Scientist: The target is a predicted bacterial endonuclease of the GIY-YIG superfamily: MYCRCFYVYMLTNKTNSVIYTGVTNNLVRRVFEHKRKWTKGFTEKYNVDKLVYYEVFDHIEMAIRREKQIKGYTRNKKEDLINAVNPVKEELYHNGHITKLPSQNKDTNPSLRGPSRGLSL

The starting nanobody is: QVQLQESGGGLVQAGGSLRLSCAASGTTISTYSMGWYRQAPGKQREWVAGIDIVGSTTYADFVKGRFTISRDNAKNTVFLQMNSLKPEDTAVYYCNRLVVYGFGERAPWGKGTQVTVSS

Here is the predicted structure of the unmutated complex.
């Protein structure tokens, strides 16, 4: 089955003091680009490249609406989202793969774990 | 396995109210954004409302303040309070996760609950 996926995501810097929100149709490629500093701007200037949160949508308008909603959140509210699913703010991007959010690994149905643990390039 | 069961629909006159429920099993909804969708005969399923994991809500423009989505994580249940109902709200209503689970799969759709609004 084909899934056209869209992602709303949050990056932090090493100290978790800065939060960046974005939207993309290819999360693995986008995070790679942030980590390589290929796009000049805010995230490049402040070393904001640790992926700590993402949401996956099957419709672009929902993702765009959500990204705008999250961008309007206070820092505390963005942290509430992150802390609900990734409280230690661990990096979710590893060598071209994106892992599931830690709290979602606790589903009681084994079929929900899938054959692989993440997205790949 | 994940099952979603919608209930609370029925026949109501225009201006009336209904409260829909969505009970989940085989998953814990507390770590997922949840949503309501509807499908009228001959139309595509359309998004109605969403609620995120910290309780923040969003609504489609046609809702215009008439519906309220909520969740009770202890009961593993999502609700849709529907007020000031119009005939154009007539549809089968479904719940699901807002996000794709398992990197290409949504939870299986339930049977839905029929909402019929008479003029």
């Amino acid at each position: 089955m084909y899934c056209r996926c869209f992602y709303v995501y949050m990056l932090t810097n090493k100290t978790n003091s800065v939060i960046y929100t974005g939207v993309t149709n290819n999360l693995v490629r986008r995070v790679f680009e942030h980590k390589r500093k290929w796009t000049k701007g805010f995230t490049e200037k402040y070393n904001v490249d640790k992926l700590v949160y993402y949401e996956v949508f099957d419709h672009i308008e929902m993702a765009i609406r959500r990204e705008k909603q999250i961008k309007g959140y206070t820092r505390n509210k963005k942290e509430d989202l992150i802390n609900a699913v990734n409280p230690v703010k661990e990096e979710l991007y590893h060598n071209g793969h994106i892992t599931k959010l830690p709290s979602q690994n606790k589903d009681t149905n084994p079929s929900l774990r899938g054959p692989s643990r993440g997205l790949s390039l | 396995q994940v099952q979603l069961q919608e209930s609370g629909g029925g026949l109501v006159q225009a201006g009336g109210s209904l409260r829909l429920s969505c009970a989940a099993s085989g998953t814990t909804i507390s770590t997922y954004s949840m949503g309501w969708y509807r499908q009228a005969p001959g139309k595509q399923r359309e998004w109605v409302a969403g609620i995120d994991i910290v309780g923040s809500t969003t609504y489609a423009d046609f809702v215009k303040g008439r519906f309220t989505i909520s969740r009770d994580n202890a009961k593993n249940t999502v609700f849709l309070q529907m007020n000031s109902l119009k005939p154009e709200d007539t549809a089968v209503y479904y719940c699901n996760r807002l996000v794709v689970y398992g990197f290409g799969e949504r939870a299986p759709w339930g049977k839905g609950t029929q909402v019929t609004v008479s003029s």

Colleague: Every structure and binding outcome here is computed rather than measured.

Scientist: Numbering sequentially along each chain, binder T58 in CDR2 rests against target Q69. Should I expect T58→W to boost binding?

Colleague: Yes, a large boost is predicted, and the edit is carried forward. Tryptophan contacts target F57, M62, R65 and R66 and hydrogen-bonds to M62's backbone, probably covering a surface threonine cannot span. The binder shifts, bringing its Y37 and R45 onto target H59, while its V100 loses a backbone bond to target V56.

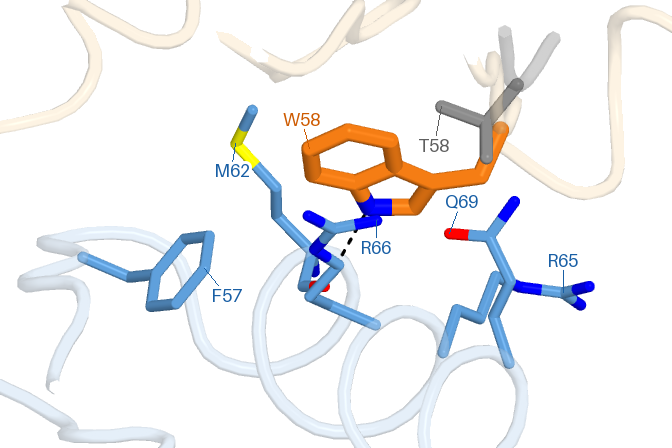
T58→W, with the old side chain gray, the new one orange, and target F57, M62, R65, R66 and Q69 blue. In every panel, a dashed line is a polar contact in that particular model; the description keeps to bonds found in a majority of the models.

Scientist: Binder D52 in CDR2 makes a salt bridge with target R66 and a hydrogen bond with target Y73. Does D52→E leave binding unchanged?

Colleague: No, predicted binding drops sharply, and no reliable pose emerges. The charge is preserved, so the extra length may be the problem.

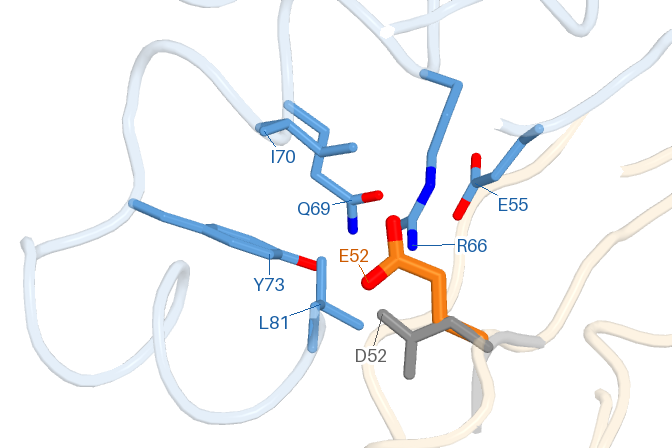
D52→E laid onto the earlier pose, near target R66, Y73 and L81.

Scientist: Binder V54 in CDR2 touches target D80 and L81, while V99 in CDR3 grazes target V56. Does V54→L + V99→L weaken the hold?

Colleague: No, the modelled hold becomes firmer, making this the best design so far. L54 keeps the same partners, while L99 lies against target V56 and D58 and forms a backbone hydrogen bond with V56. That may explain the gain, but neither edit is isolated.

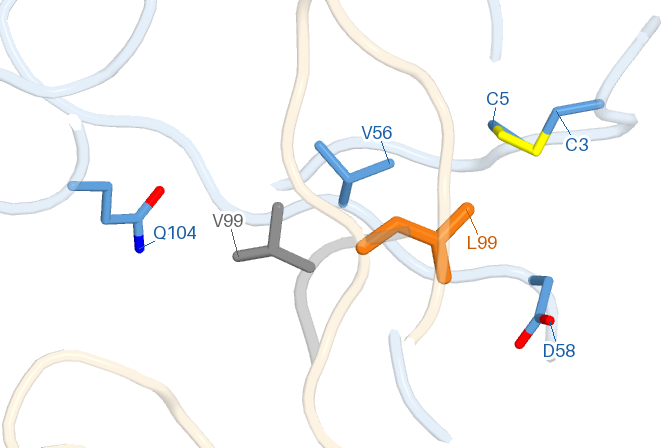
V99→L beside target V56 and D58.

Scientist: Binder W58 covers target F57, M62, R65 and R66. Would W58→L be worth keeping?

Colleague: No, predicted binding declines steeply. Leucine reaches target R65, R66 and Q69 but loses F57 and M62, probably because it lacks the broad ring and its hydrogen-bond donor.

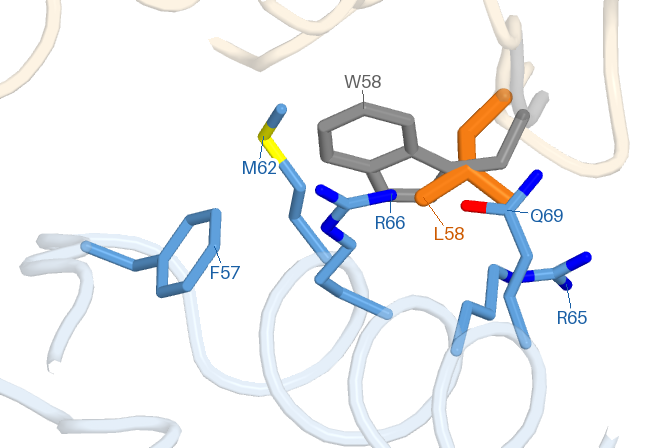
W58→L among target F57, M62, R65, R66 and Q69.

Scientist: Would D52→P, replacing the binder's link to target R66 and Y73, tighten or loosen the grip?

Colleague: Loosen it greatly, in the prediction. Proline still touches target R66, but the salt bridge and hydrogen bond vanish and the pose moves. The carboxylate seems to anchor this region.

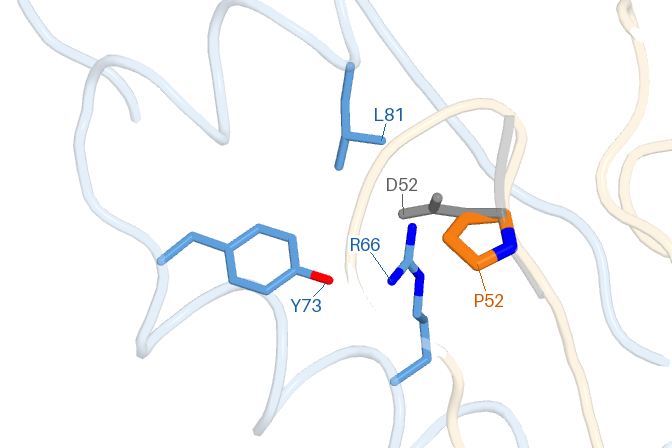
D52→P near target R66, Y73 and L81.

Scientist: Binder T57 in CDR2 bonds through its backbone to target Q69, and E105 in CDR3 has no lasting contact. Any penalty from T57→S + E105→K?

Colleague: None predicted, and no bonus either. Serine keeps the backbone bond, which presumably needs no particular side chain, and K105 finds no stable partner.

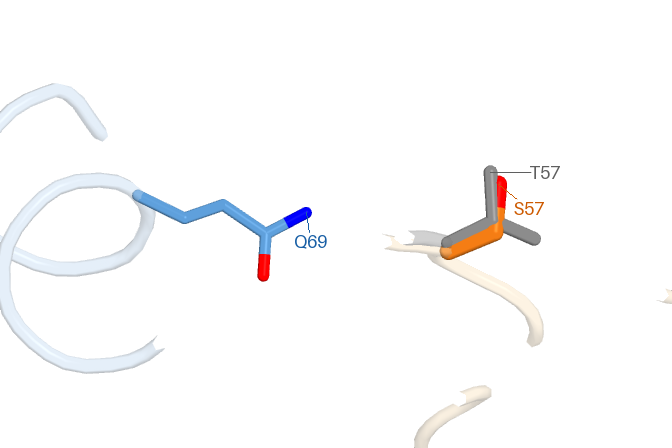
T57→S beside target Q69.

Scientist: Binder S56 in CDR2 hydrogen-bonds to target Y73 and K77, and W58 covers the patch around target M62. Should I expect S56→D + W58→L to boost binding?

Colleague: No, expect a large decline. D56 keeps the Y73 bond and forms a salt bridge with K77, but L58 again loses target F57 and M62. W58→L alone is similarly costly, so the missing ring probably dominates.

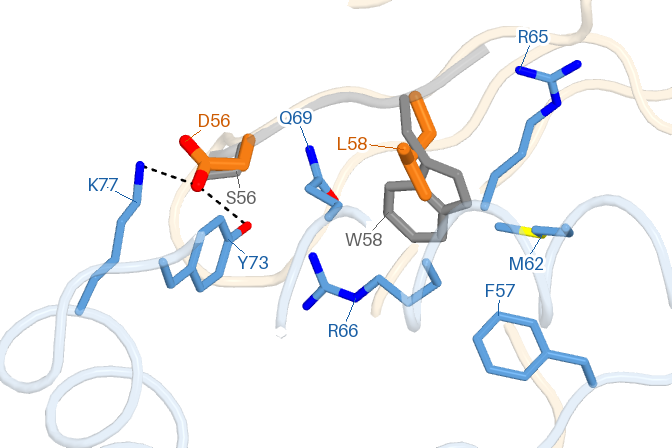
S56→D + W58→L with target F57, M62, Y73 and K77.

Scientist: In CDR3, binder F103 leans on target K100, while E105 has no regular partner. Does F103→L + E105→K leave binding unchanged?

Colleague: Yes, predicted binding is essentially unchanged. Neither new residue engages the target steadily, suggesting that the phenylalanine contact is dispensable.

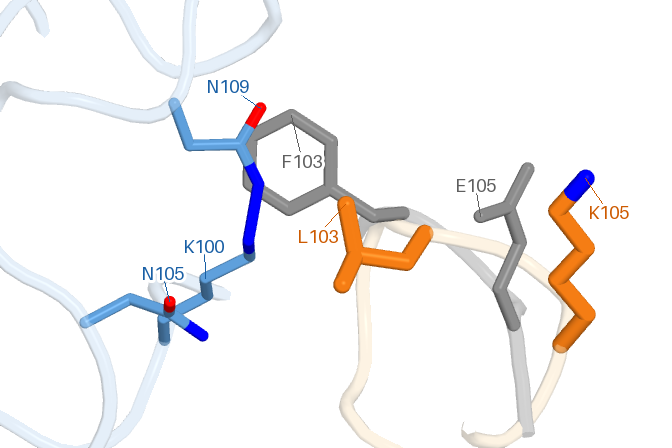
F103→L + E105→K with target K100, N105 and N109.

Scientist: Does E105→K alone, at that unengaged binder position, reduce the hold?

Colleague: No, the computed hold is about the same. Lysine also makes no persistent contact, which probably explains why reversing the charge matters little.

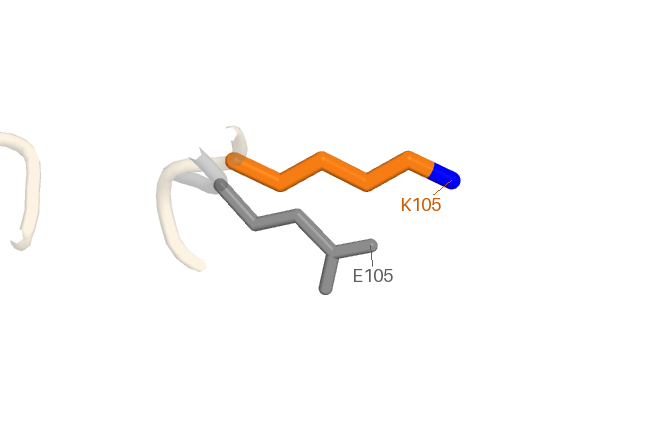
E105→K, with no target residue close enough to draw.

Scientist: Binder G35 in CDR1 brushes target M62, and Y101 in CDR3 nestles against target Y7, Y54, V56 and I98. Would G35→L + Y101→H be worth keeping?

Colleague: No, predicted binding declines. H101 loses target Y7 and V56, while L35 settles against target M62 and binder W58 loses its packing there. Leucine may crowd the tryptophan, though this candidate cannot separate the edits.

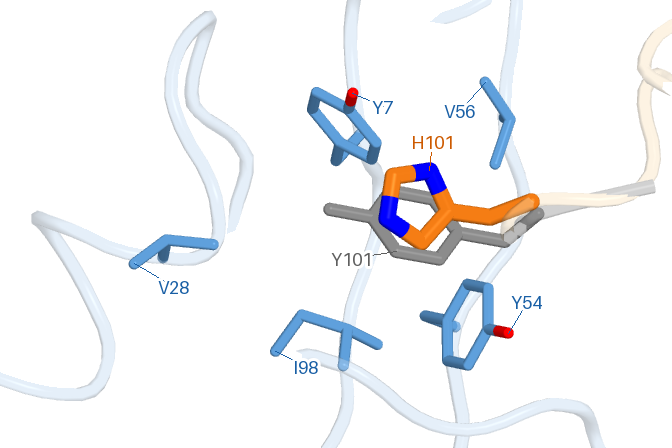
Y101→H among target Y7, Y54, V56 and I98.

Scientist: Would T57→E + Y101→V, changing the binder's backbone partner for target Q69 and that same tyrosine, tighten or loosen the grip?

Colleague: Neither, according to the prediction. E57 keeps the backbone bond. V101 retains only target Y54 and I98, as histidine does, hinting that those lost tyrosine contacts do not by themselves explain the previous decline.

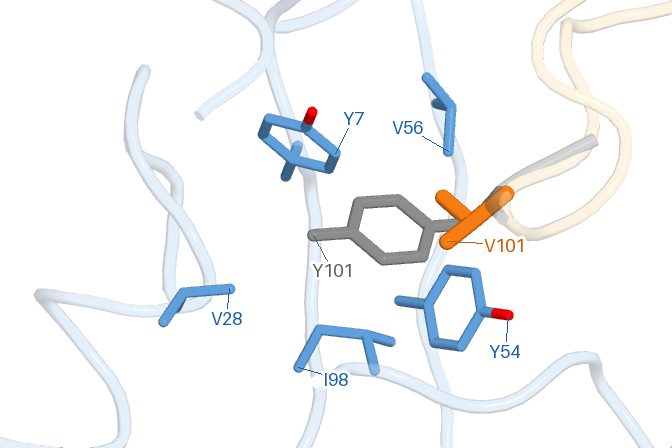
Y101→V among target Y7, Y54, V56 and I98.

Scientist: Binder Y32 in CDR1 touches target Q104 and hydrogen-bonds to target D107, while W58 spans target F57 and M62. Any penalty from Y32→N + W58→L?

Colleague: Yes, a heavy predicted penalty. N32 only skims D107, L58 loses F57 and M62, and the binder shifts. Losing tryptophan could account for this, so the cost of Y32→N is unclear.

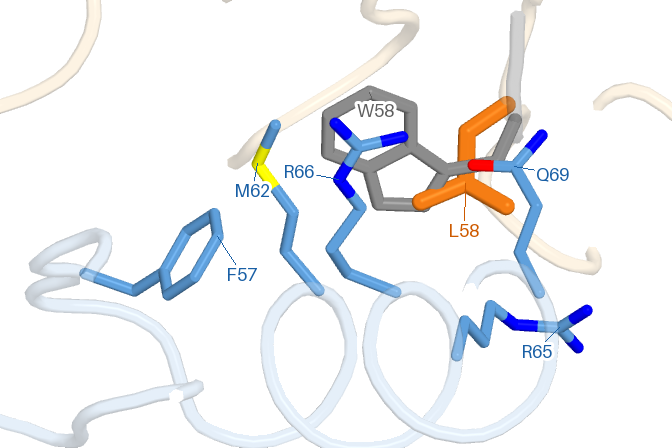
W58→L with target F57, M62, R65, R66 and Q69.

Scientist: Binder G26 in CDR1 makes no consistent contact. Should I expect G26→W to boost binding?

Colleague: No, expect little change. Tryptophan merely grazes target L119 near the chain's end, apparently finding nowhere to bury its ring.

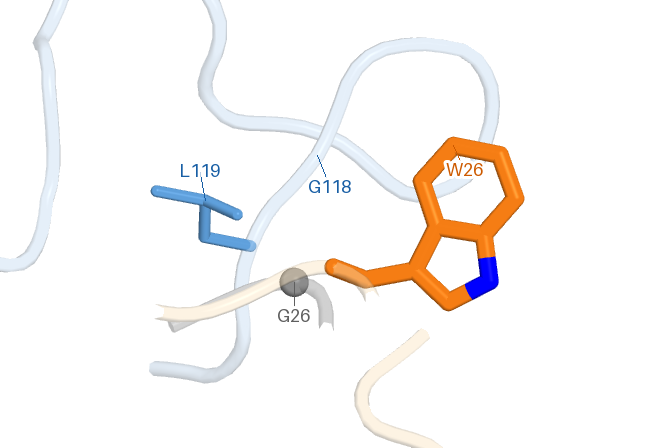
G26→W near target G118 and L119.

Scientist: Binder L99 touches target V56 and D58, with a backbone bond to V56. Does L99→I leave binding unchanged?

Colleague: Yes, roughly, as modelled. Isoleucine loses that bond but keeps both neighbours and adds target F57, so the changes may offset each other.

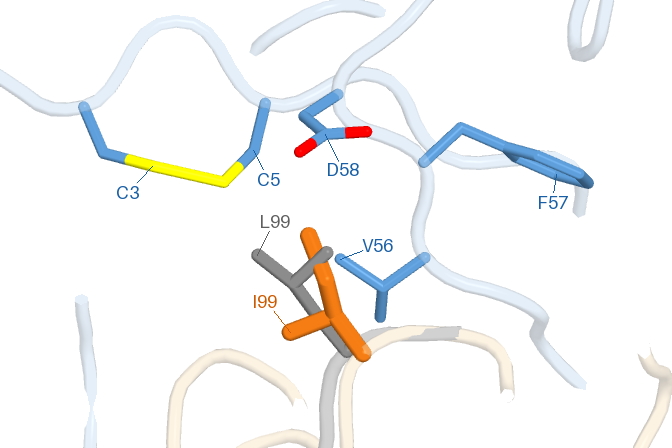
L99→I beside target V56, F57 and D58.

Scientist: Binder T27 in CDR1 lightly contacts target D107, and D52 holds target R66 and Y73. Does T27→V + D52→S weaken the hold?

Colleague: Yes, the predicted hold is much weaker, and the binder cannot be placed with confidence. Losing the carboxylate is the likelier cause, given the other D52 edits, but T27→V may contribute.

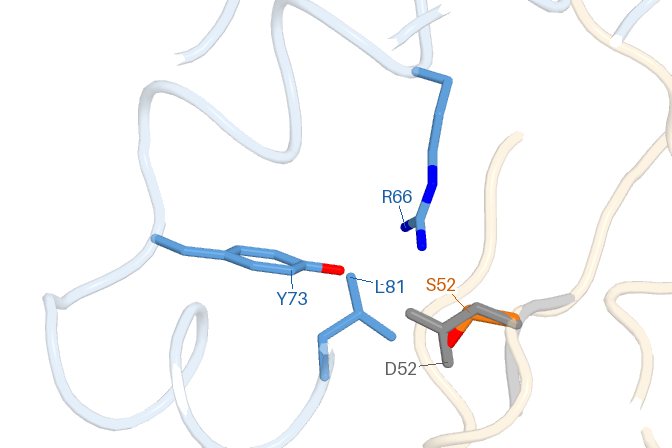
D52→S laid onto the earlier pose, near target R66, Y73 and L81.

Scientist: Binder L98 in CDR3 sits against target E55, F57 and M62. Would L98→W be worth keeping?

Colleague: No, computed binding declines. Tryptophan keeps F57 and M62 but loses E55, and the pose changes. CDR3 gains other contacts, but binder T31 loses its bond to target Q104, and binder I53 leaves target A84. The ring is probably too bulky here.

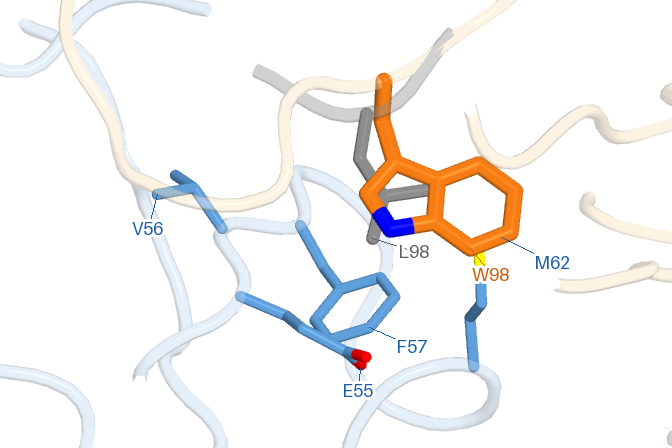
L98→W among target E55, V56, F57 and M62.

Scientist: Would D52→N, again opposite target R66 and Y73, tighten or loosen the grip?

Colleague: The predicted grip loosens greatly, leaving no trustworthy pose. Asparagine is about aspartate's size but neutral, suggesting that charge matters as well as length.

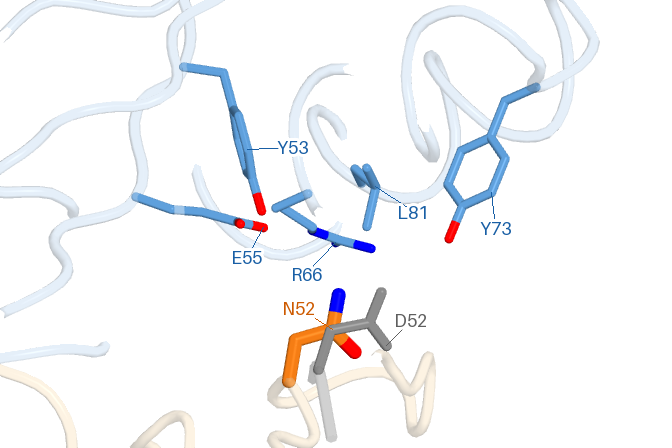
D52→N near target R66, Y73 and L81.

Scientist: Any penalty from D52→N + L99→I, which changes the binder's partners for target R66 and V56 together?

Colleague: Yes, a large one is predicted, with no dependable pose to inspect. The separate edits point to D52→N as the likely cause.

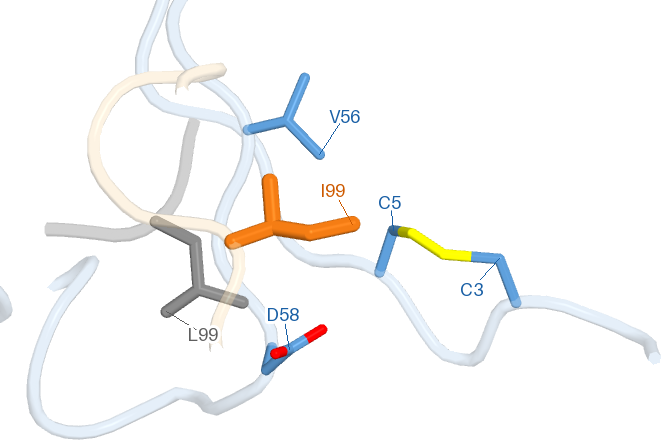
L99→I near target V56 and D58.

Scientist: Which design comes out best overall?

Colleague: The one carrying V54→L + T58→W + V99→L, which has a confidently modelled interface and is predicted to bind far better than the start: QVQLQESGGGLVQAGGSLRLSCAASGTTISTYSMGWYRQAPGKQREWVAGIDILGSTWYADFVKGRFTISRDNAKNTVFLQMNSLKPEDTAVYYCNRLLVYGFGERAPWGKGTQVTVSS

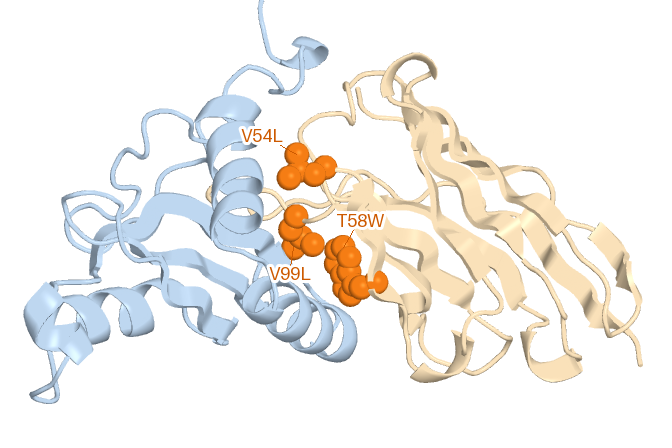
The final complex, with the target pale blue, the binder pale orange and the changed side chains as orange spheres.

Scientist: What does this target want from a binder?

Colleague: The predictions favor two anchors in CDR2: tryptophan at 58, spread across target F57, M62, R65 and R66, and a short, negatively charged aspartate at 52, facing target R66 and Y73. They also favor leucines at binder 54 and 99 as a pair, with isoleucine tolerated at 99. The edits tried at binder 26, 57, 103 and 105 make little difference, and valine seems acceptable at 101.

Avoid replacing either anchor, even with a close chemical relative of aspartate. Be wary of extra bulk around target M62, where both L98→W and G35→L + Y101→H lower predicted binding.